# Substitutions in a nanobody against a CdiA-CT RNase A domain protein

The target is a bacterial CdiA-CT RNase A domain-containing protein from Acidobacteriota, possibly one domain of a longer chain.

Target sequence: MRLSTTPAVLLLALGGLVACQPPGSSGASAAAPPQSERSGASSAAGPARDLSQDEAAGGHILRKHVGRTDDELLERLDHERNISGASTYTDRTTAERVVGAAIARSQDRIQHWLNRSGGHPNLVLDYDSDHPIGRTINRGESLSRPCSHALVVLKYDPPSGYYVLTSYPECR

The binder is a nanobody (VHH) that starts as: EVQLVESGGGLVQAGGSLRLSCAASGSTVSTNQVGWYRQAPGKQRVVVASIDSGGDTDYSNSVKGRFTISRDNAKNTVYLQMNSLKPEDTAVYYCWLLDSGADIYWGQGTQVTVSS

Backbone model:
């Protein structure tokens, strides 16, 4: 299998943050928001997940499920006859943000799972976003559709606890 | 194509029992992790139980001791035995399969309604 980077990439449509313009103030970090605002932010997000570490441990996200074109998704459906759909996160930044948020929202489930005394079947997490995070093509369809739901699968990996085995947008 | 077909749902009184079945085709239950989710109306999907290829099981705290996941490899079928049912177990129950390529499949679901 060869990874092709030949898709003509739209140059810089990912121009960072569009509405994040503080009025250029060099404000001190001592002006950090009150704890009540922090608790709201911490329940909504967590640190982005560095998926390259997960891929080095055995994960399959960056190759399969990030930045794929519709043609690549269709090609995958043609070659993998058992899958009912092929999907992709929009880009790596989105994938890492979503996986990090899913982990942050699921900390109690993850800790309970890590601390059990028996075997550790892979842990499947769900994540819902208010906005599309990627696209999917279901078998029998020729065009991708936007998707705002993701699955994140954790694999037990002592002593570090776990790594992300896979993650992708899952719709239908 | 992988297909999962659930059956065995229905209406049952609290304290009763049901056995759900999930017949798989296009993939093999014995070599993959399989499990059950449930979703009540307007609620998030939640994990109920799973069994991996090594036979290790996992259960949510809300069902542990009452539900048992098992499989019949010859029939390529997964079961969920549900005992001591409570009204809060009312939901659509979905079978799911995580294959070796790390793709997840799930079926159409089967309704379980537990009346008091």
């Amino acid at each position: 299998m060869r990874l092709s980077t030949t898709p003509a990439v739209l140059l810089l449509a990912l121009g960072g943050l569009v509405a994040c313009q503080p009025p250029g103030s060099s404000g001190a970090s001592a002006a950090a928001p009150p704890q009540s605002e922090r608790s709201g932010a911490s329940s909504a997000a967590g640190p982005a997940r560095d998926l390259s570490q997960d891929e080095a441990a055995g994960g399959h996200i960056l190759r399969k499920h990030v930045g794929r074109t519709d043609d690549e998704l269709l090609e995958r459906l043609d070659h993998e006859r058992n899958i009912s759909g092929a999907s992709t996160y929009t880009d790596r930044t989105t994938a890492e943000r979503v996986v990090g948020a899913a982990i942050a929202r699921s900390q109690d489930r993850i800790q309970h799972w890590l601390n059990r005394s028996g075997g550790h079947p892979n842990l499947v997490l769900d994540y819902d976003s208010d906005h599309p995070i990627g696209r999917t093509i279901n078998r029998g369809e020729s065009l991708s559709r936007p998707c705002s739901h993701a699955l994140v699968v954790l694999k037990y990996d002592p002593p570090s606890g776990y790594y992300v085995l896979t993650s992708y947008p899952e719709c239908r | 194509e992988v297909q999962l077909v659930e059956s065995g749902g229905g209406l049952v009184q609290a304290g009763g029992s049901l056995r759900l079945s999930c017949a798989a085709s296009g993939s093999t239950v014995s070599t993959n992790q399989v499990g059950w989710y449930r979703q009540a109306p307007g609620k998030q999907r939640v994990v109920v139980a799973s069994i991996d290829s090594g036979g290790d099981t996992d259960y949510s705290n809300s069902v542990k001791g009452r539900f048992t996941i098992s499989r019949d490899n010859a029939k390529n079928t997964v079961y969920l035995q549900m005992n001591s049912l409570k009204p809060e177990d009312t939901a659509v129950y979905y079978c799911w399969l995580l294959d070796s390529g790390a793709d997840i499949y799930w079926g159409q679901g089967t309704q379980v309604t537990v009346s008091s």

The site spans target strands bearing Val124, Leu165 and Tyr168, loops bearing Lys64, Ile83, Arg116, Pro121 and Asn122, and helical residues such as Arg76. Numbering is sequential along each chain, not by an antibody scheme. All structures and binding effects here are computed, and none has been measured.

## 1. Leu98 to Phe

Changing binder Leu98 to Phe in CDR3 sharply decreases predicted affinity relative to the starting design. Leucine rests against target Asn122, whereas the variant has no reliable placement. The larger ring may not fit with the loops as they stand, and the start remains the running best.

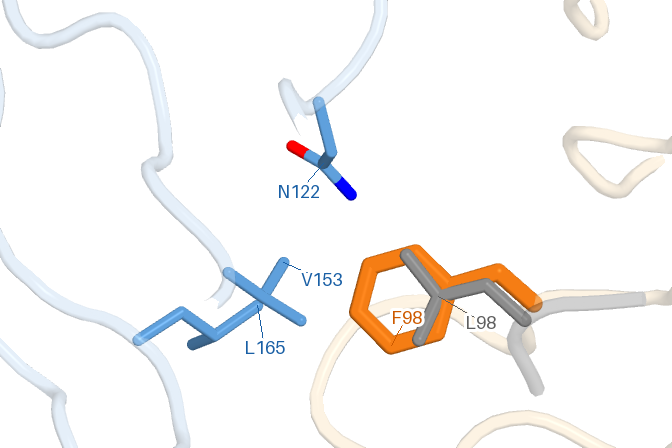
Leu98 to Phe, with the old side chain gray, the new one orange, and target Asn122, Val153 and Leu165 blue. Here and below, any dashes link polar atoms that lie close in one sampled model; the discussion ignores those that don't recur across predictions.

## 2. Gln33 to Phe

Gln33 to Phe in CDR1 is strongly disfavored by the calculation. Glutamine hydrogen-bonds to both the backbone and side chain of target Asn122. Phenylalanine can make neither bond, which may explain why no dependable complex emerges.

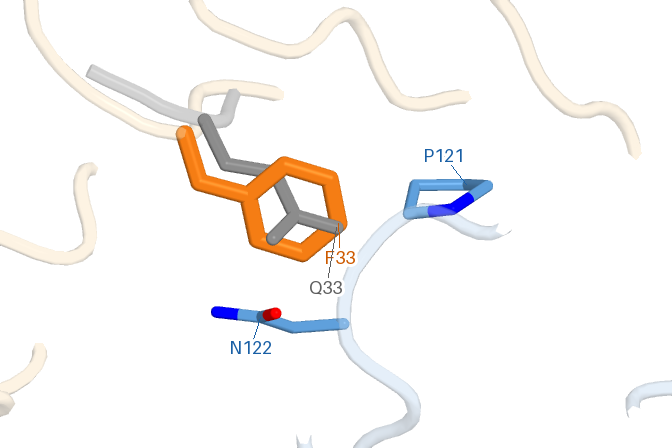
Gln33 to Phe beside target Pro121 and Asn122.

## 3. Gly26 to His, Thr57 to Phe, Ala102 to Met, Ile104 to Val

This candidate, altered in all three CDRs, is far less likely to bind, by the model. Position 57 loses its backbone hydrogen bond to target Arg116, and position 102 trades target Leu165 and Thr166 for His60. His26 still grazes target Asn82, and Val104 keeps the backbone bond to target Tyr168. Binder Gln33 and Gly101 also lose bonds to target Asn122 and Lys64. The lost bonds plausibly matter, but no substitution is isolated.

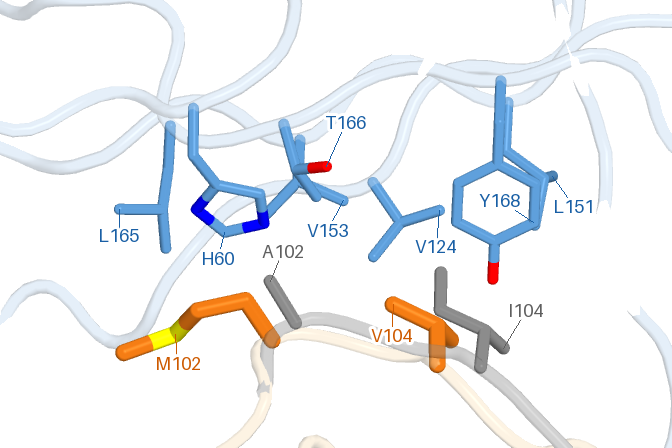
Ile104 to Val and Ala102 to Met among target His60, Val124, Leu165, Thr166 and Tyr168.

## 4. Ser50 to Lys, Asp56 to Arg, Thr57 to Ser, Asp58 to Phe

Together, these CDR2 substitutions are predicted to diminish binding greatly. The original loop lies against target Gly119 and Pro121 and bonds to Arg116, while the variant cannot be placed with confidence. Removing acids and adding positive charges near an arginine may cause repulsion, though bulk could also contribute.

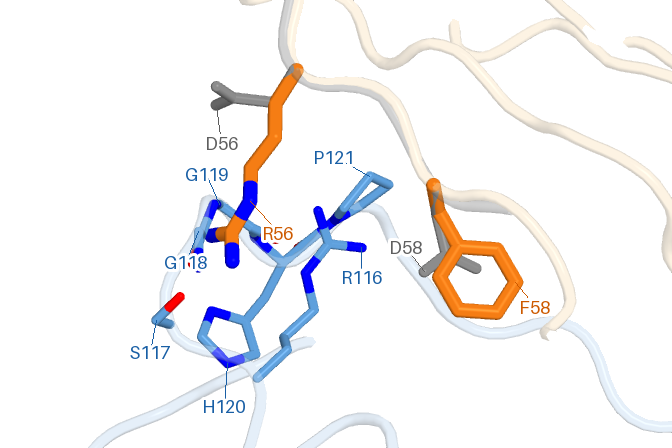
Asp56 to Arg and Asp58 to Phe, overlaid on the earlier pose near target Arg116, Gly119 and Pro121.

## 5. Thr31 to Ile, Ser53 to Ala, Gly101 to Asn, Asp103 to Asn

Predicted affinity is essentially unchanged by this set. Positions 31 (CDR1) and 53 (CDR2) make no lasting contact before or after. In CDR3, Asn101 keeps the backbone bond to target Lys64. Asn103 replaces a salt bridge to target Arg76 and a like-charge approach to Glu80 with hydrogen bonds to both. The binder shifts, bringing its Glu1 against target Ser84 and bonding its Asn32 to target Asn122. Gains and losses may cancel, and the starting design stays.

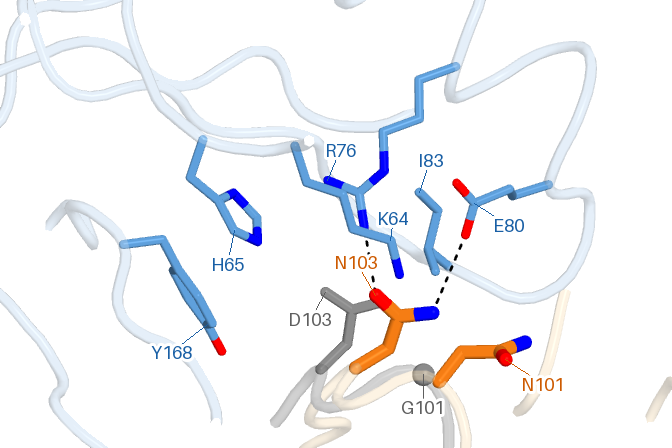
Asp103 to Asn and Gly101 to Asn with target Lys64, Arg76, Glu80 and Ile83.

## 6. Asp58 to Leu

Predicted affinity increases with Asp58 to Leu in CDR2. A salt bridge to target Arg116 gives way to packing against target Trp113, Arg116 and Pro121. The two rings and arginine's aliphatic stem offer a nonpolar surface, and covering it is probably worth more than the charge pair. This candidate becomes the running best.

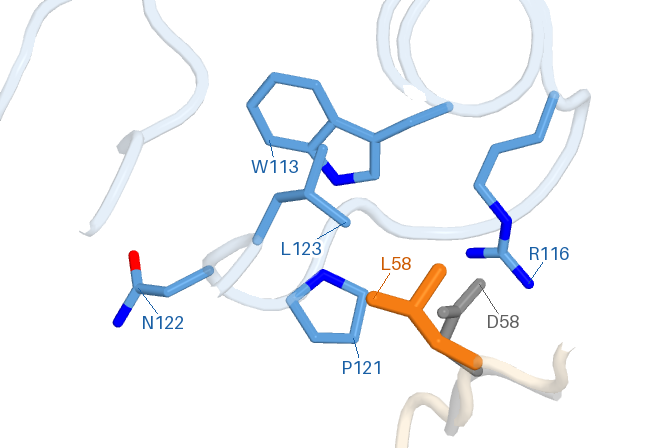
Asp58 to Leu with target Trp113, Arg116 and Pro121.

## 7. Tyr105 to Asp

Tyr105 to Asp in CDR3 is favored by the calculation. Tyrosine leans on target Asn82 and Ile83, whereas aspartate hydrogen-bonds to the backbone and side chain of target Ser84. Binder Asp103 also gains a bond to target His65, meets Tyr168 and escapes the like charge of Glu80. A short acceptor may seat the whole loop better. Asp105 is carried forward with Leu58.

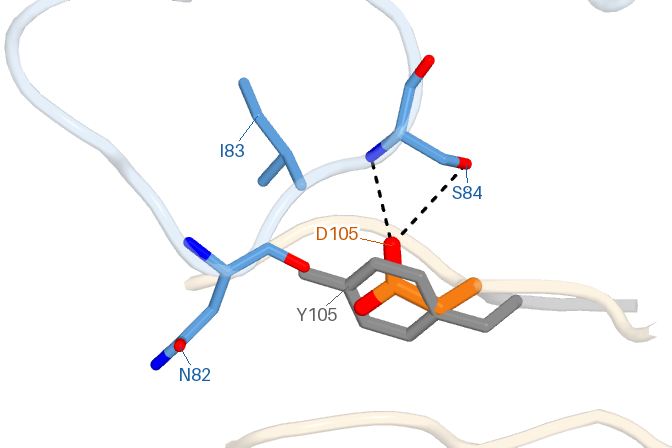
Tyr105 to Asp beside target Asn82, Ile83 and Ser84.

## 8. Asp52 to Glu

Asp52 to Glu in CDR2 causes a large decrease in predicted affinity. Both residues sit against target Pro121 and carry the same charge, differing by one methylene. The contacts do not explain the drop.

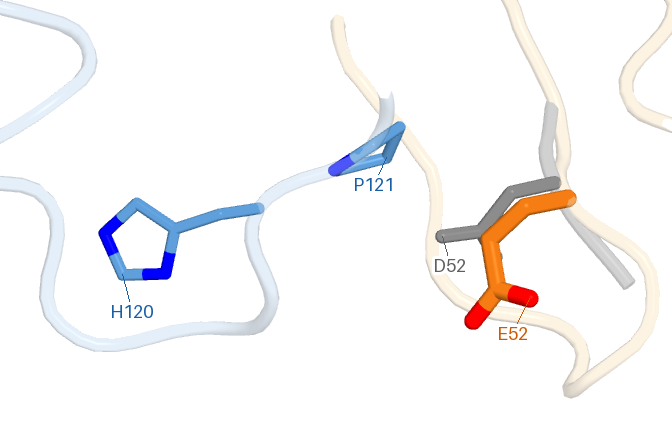
Asp52 to Glu near target His120 and Pro121.

## 9. Gly101 to Pro

Replacing Gly101 with Pro in CDR3 is predicted to diminish binding. The backbone bond to target Lys64 disappears, and proline only brushes target His60 and Lys64. Its ring restricts the backbone, possibly excluding the shape this loop needs.

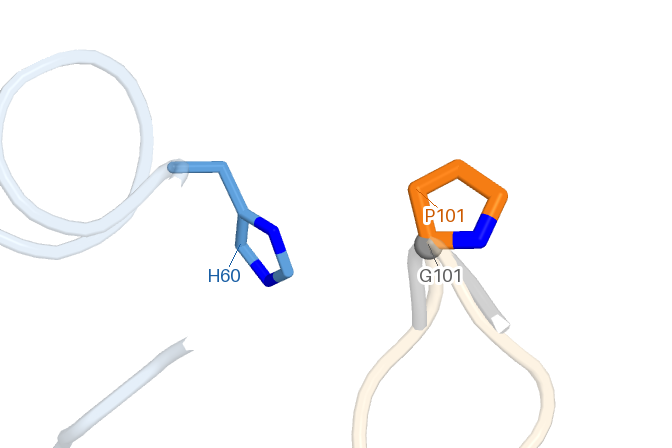
Gly101 to Pro near target His60.

## 10. Ile104 to Phe

With Ile104 to Phe in CDR3, the nanobody is less likely to bind, by the model. Phenylalanine retains the contact with target Val124 and the backbone bond to Tyr168, and also reaches target Leu151 and Val153. However, binder Asp105 loses its bond to the target Ser84 backbone. The ring may gain packing by displacing its neighbor.

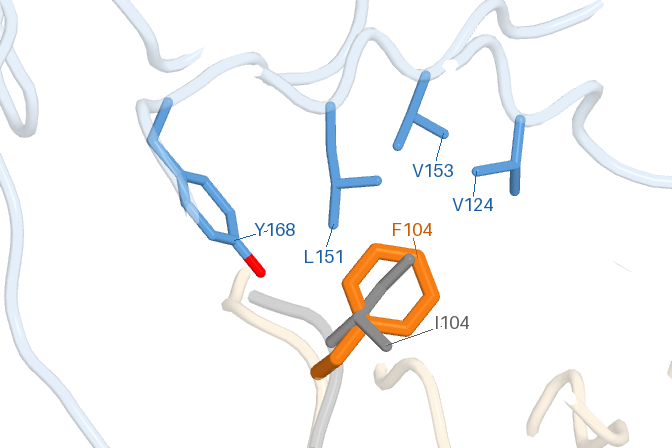
Ile104 to Phe among target Val124, Leu151, Val153 and Tyr168.

## 11. Gly54 to Asp, Asp56 to Tyr, Leu98 to Phe, Asp103 to Asn

This combination is predicted to boost binding and becomes the running best. In CDR2, position 54 still has no persistent contact, and Tyr56 lies against target Gly119 and Pro121 as aspartate does. In CDR3, position 98 leaves target Asn122 for Val153, Leu165 and Thr166, a largely nonpolar patch suited to a ring. Asn103 stays against target Tyr168 but exchanges the His65 bond and Arg76 salt bridge for a hydrogen bond to target Ser87.

The backbone of binder Gly101 now bonds to target Arg76, and binder Ala102 meets target Ile83. Binder Val2, Gln33 and Asp105 lose contacts with target Asn82, Pro121 and the Ser84 backbone, respectively. Since Phe98 alone is strongly disfavored in candidate 1, its effect appears to depend on its surroundings. No single substitution can take the credit.

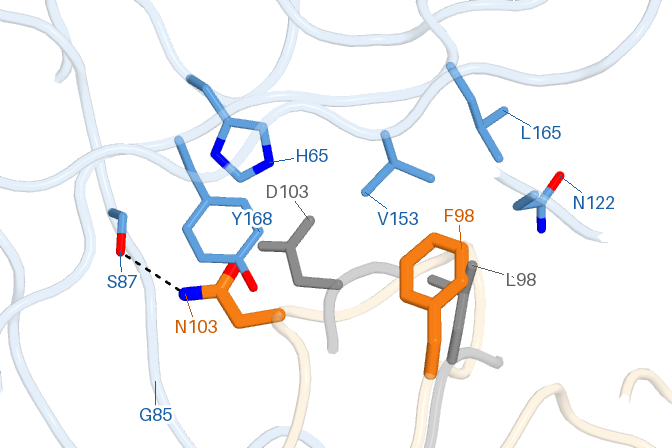
Asp103 to Asn and Leu98 to Phe with target His65, Ser87, Asn122, Val153, Leu165 and Tyr168.

## 12. Gly101 to Ala

The calculation heavily disfavors Gly101 to Ala in CDR3. The backbone bond to target Arg76 is lost, and alanine merely skims target Lys64 and Glu80. The binder moves, its Ala102 leaving target Ile83 and its Asn103 losing the bond to target Ser87. Backbone geometry is a plausible cause: glycine and asparagine, tolerated within candidate 5, adopt turn conformations that are difficult for alanine and proline.

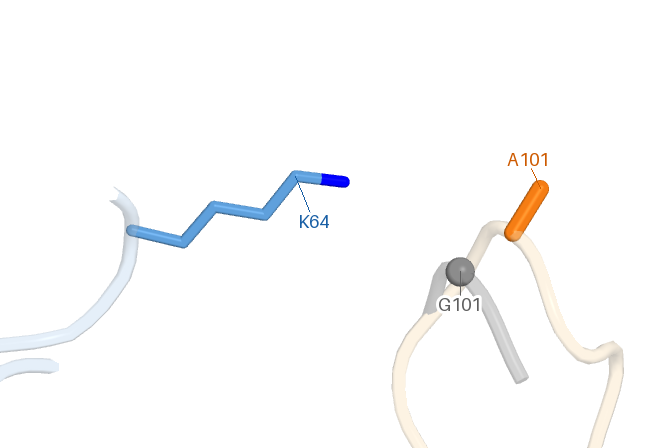
Gly101 to Ala near target Lys64.

## 13. Asp52 to Leu, Trp96 to Phe, Gly101 to Leu, Asn103 to Tyr

Predicted affinity decreases steeply with these CDR2 and CDR3 substitutions. The original residues engage target Pro121, Val124, Arg76, Ser87 and Tyr168, but the variant yields no trustworthy arrangement. Positions 52 and 101 are each sensitive alone, making them suspects, although the effects cannot be separated.

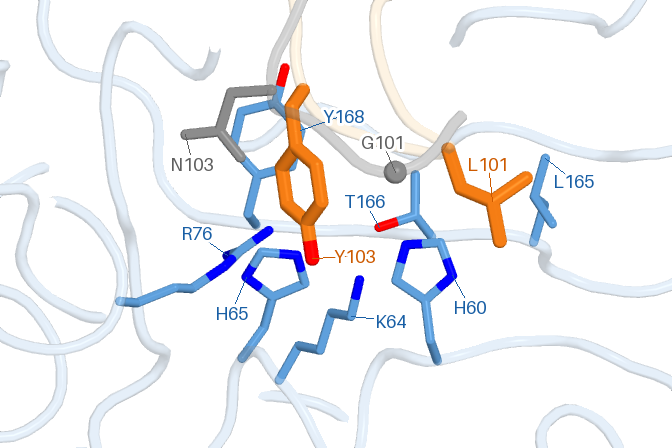
Asn103 to Tyr and Gly101 to Leu, overlaid on the earlier pose near target Lys64, His65, Arg76 and Tyr168.

## 14. Ala102 to Met

By the model, Ala102 to Met in CDR3 makes binding much less likely. Alanine nestles against target Ile83, while methionine leaves the binder's position uncertain. Limited room would explain this and would also fit candidate 3, which includes the same substitution.

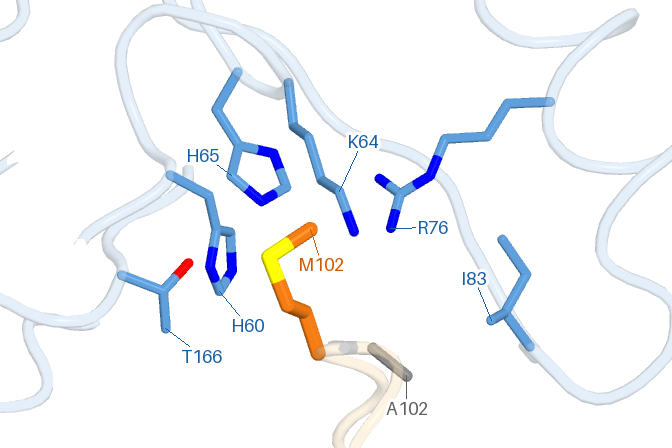
Ala102 to Met, superimposed on the earlier pose among target His60, Arg76, Ile83 and Thr166.

## 15. Ser50 to Phe

Ser50 to Phe in CDR2 is predicted to diminish binding severely. Serine makes only glancing contact with target Pro121, and the variant finds no convincing fit. As with lysine in candidate 4, a large side chain may crowd the interface or the binder's own loops.

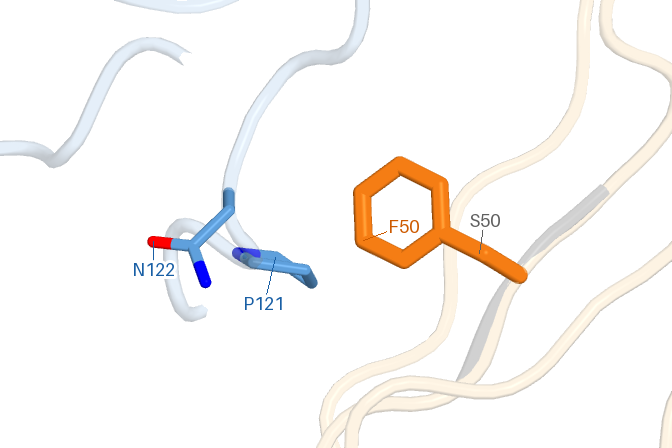
Ser50 to Phe, superimposed on the earlier pose beside target Pro121 and Asn122.

## The resulting design

Candidate 11 is the overall best, with a confidently modelled interface and much higher predicted affinity than the start. It carries Gly54 to Asp, Asp56 to Tyr, Asp58 to Leu, Leu98 to Phe, Asp103 to Asn and Tyr105 to Asp.

Final sequence: EVQLVESGGGLVQAGGSLRLSCAASGSTVSTNQVGWYRQAPGKQRVVVASIDSDGYTLYSNSVKGRFTISRDNAKNTVYLQMNSLKPEDTAVYYCWLFDSGANIDWGQGTQVTVSS

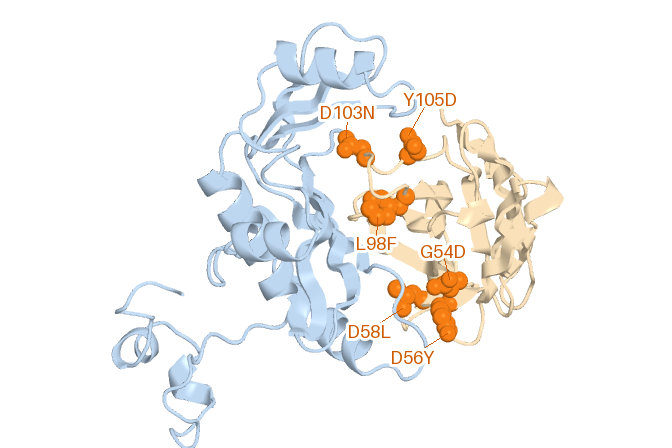
The final complex, with the target pale blue, the binder pale orange and side chains that differ from the start as orange spheres.

## What this target wants from a binder

The clearest predicted preferences are a nonpolar leucine at binder position 58, against target Trp113, Arg116 and Pro121, and a short acceptor at 105 for target Ser84. The predictions also favor keeping the amide of binder Gln33 on target Asn122.

In CDR3, they favor flexible Gly101, small Ala102 and aliphatic Ile104, whose backbone bonds to target Tyr168. Binder Trp96 and Phe98 cover nonpolar strand residues, though Phe98, polar Asn103 and CDR2's Asp54 and Tyr56 are favored only as a group. The modelled framework contributes too: binder Gln44 bonds to target Asp128, binder Arg45 forms salt bridges with target Asp126 and Glu170, and binder Trp106 meets target Leu151 and Glu170.

The predictions argue against added bulk at binder positions 50, 102 and 104, phenylalanine at 33, a longer acid at 52, alanine or proline at 101 and, more tentatively, extra positive charge in CDR2.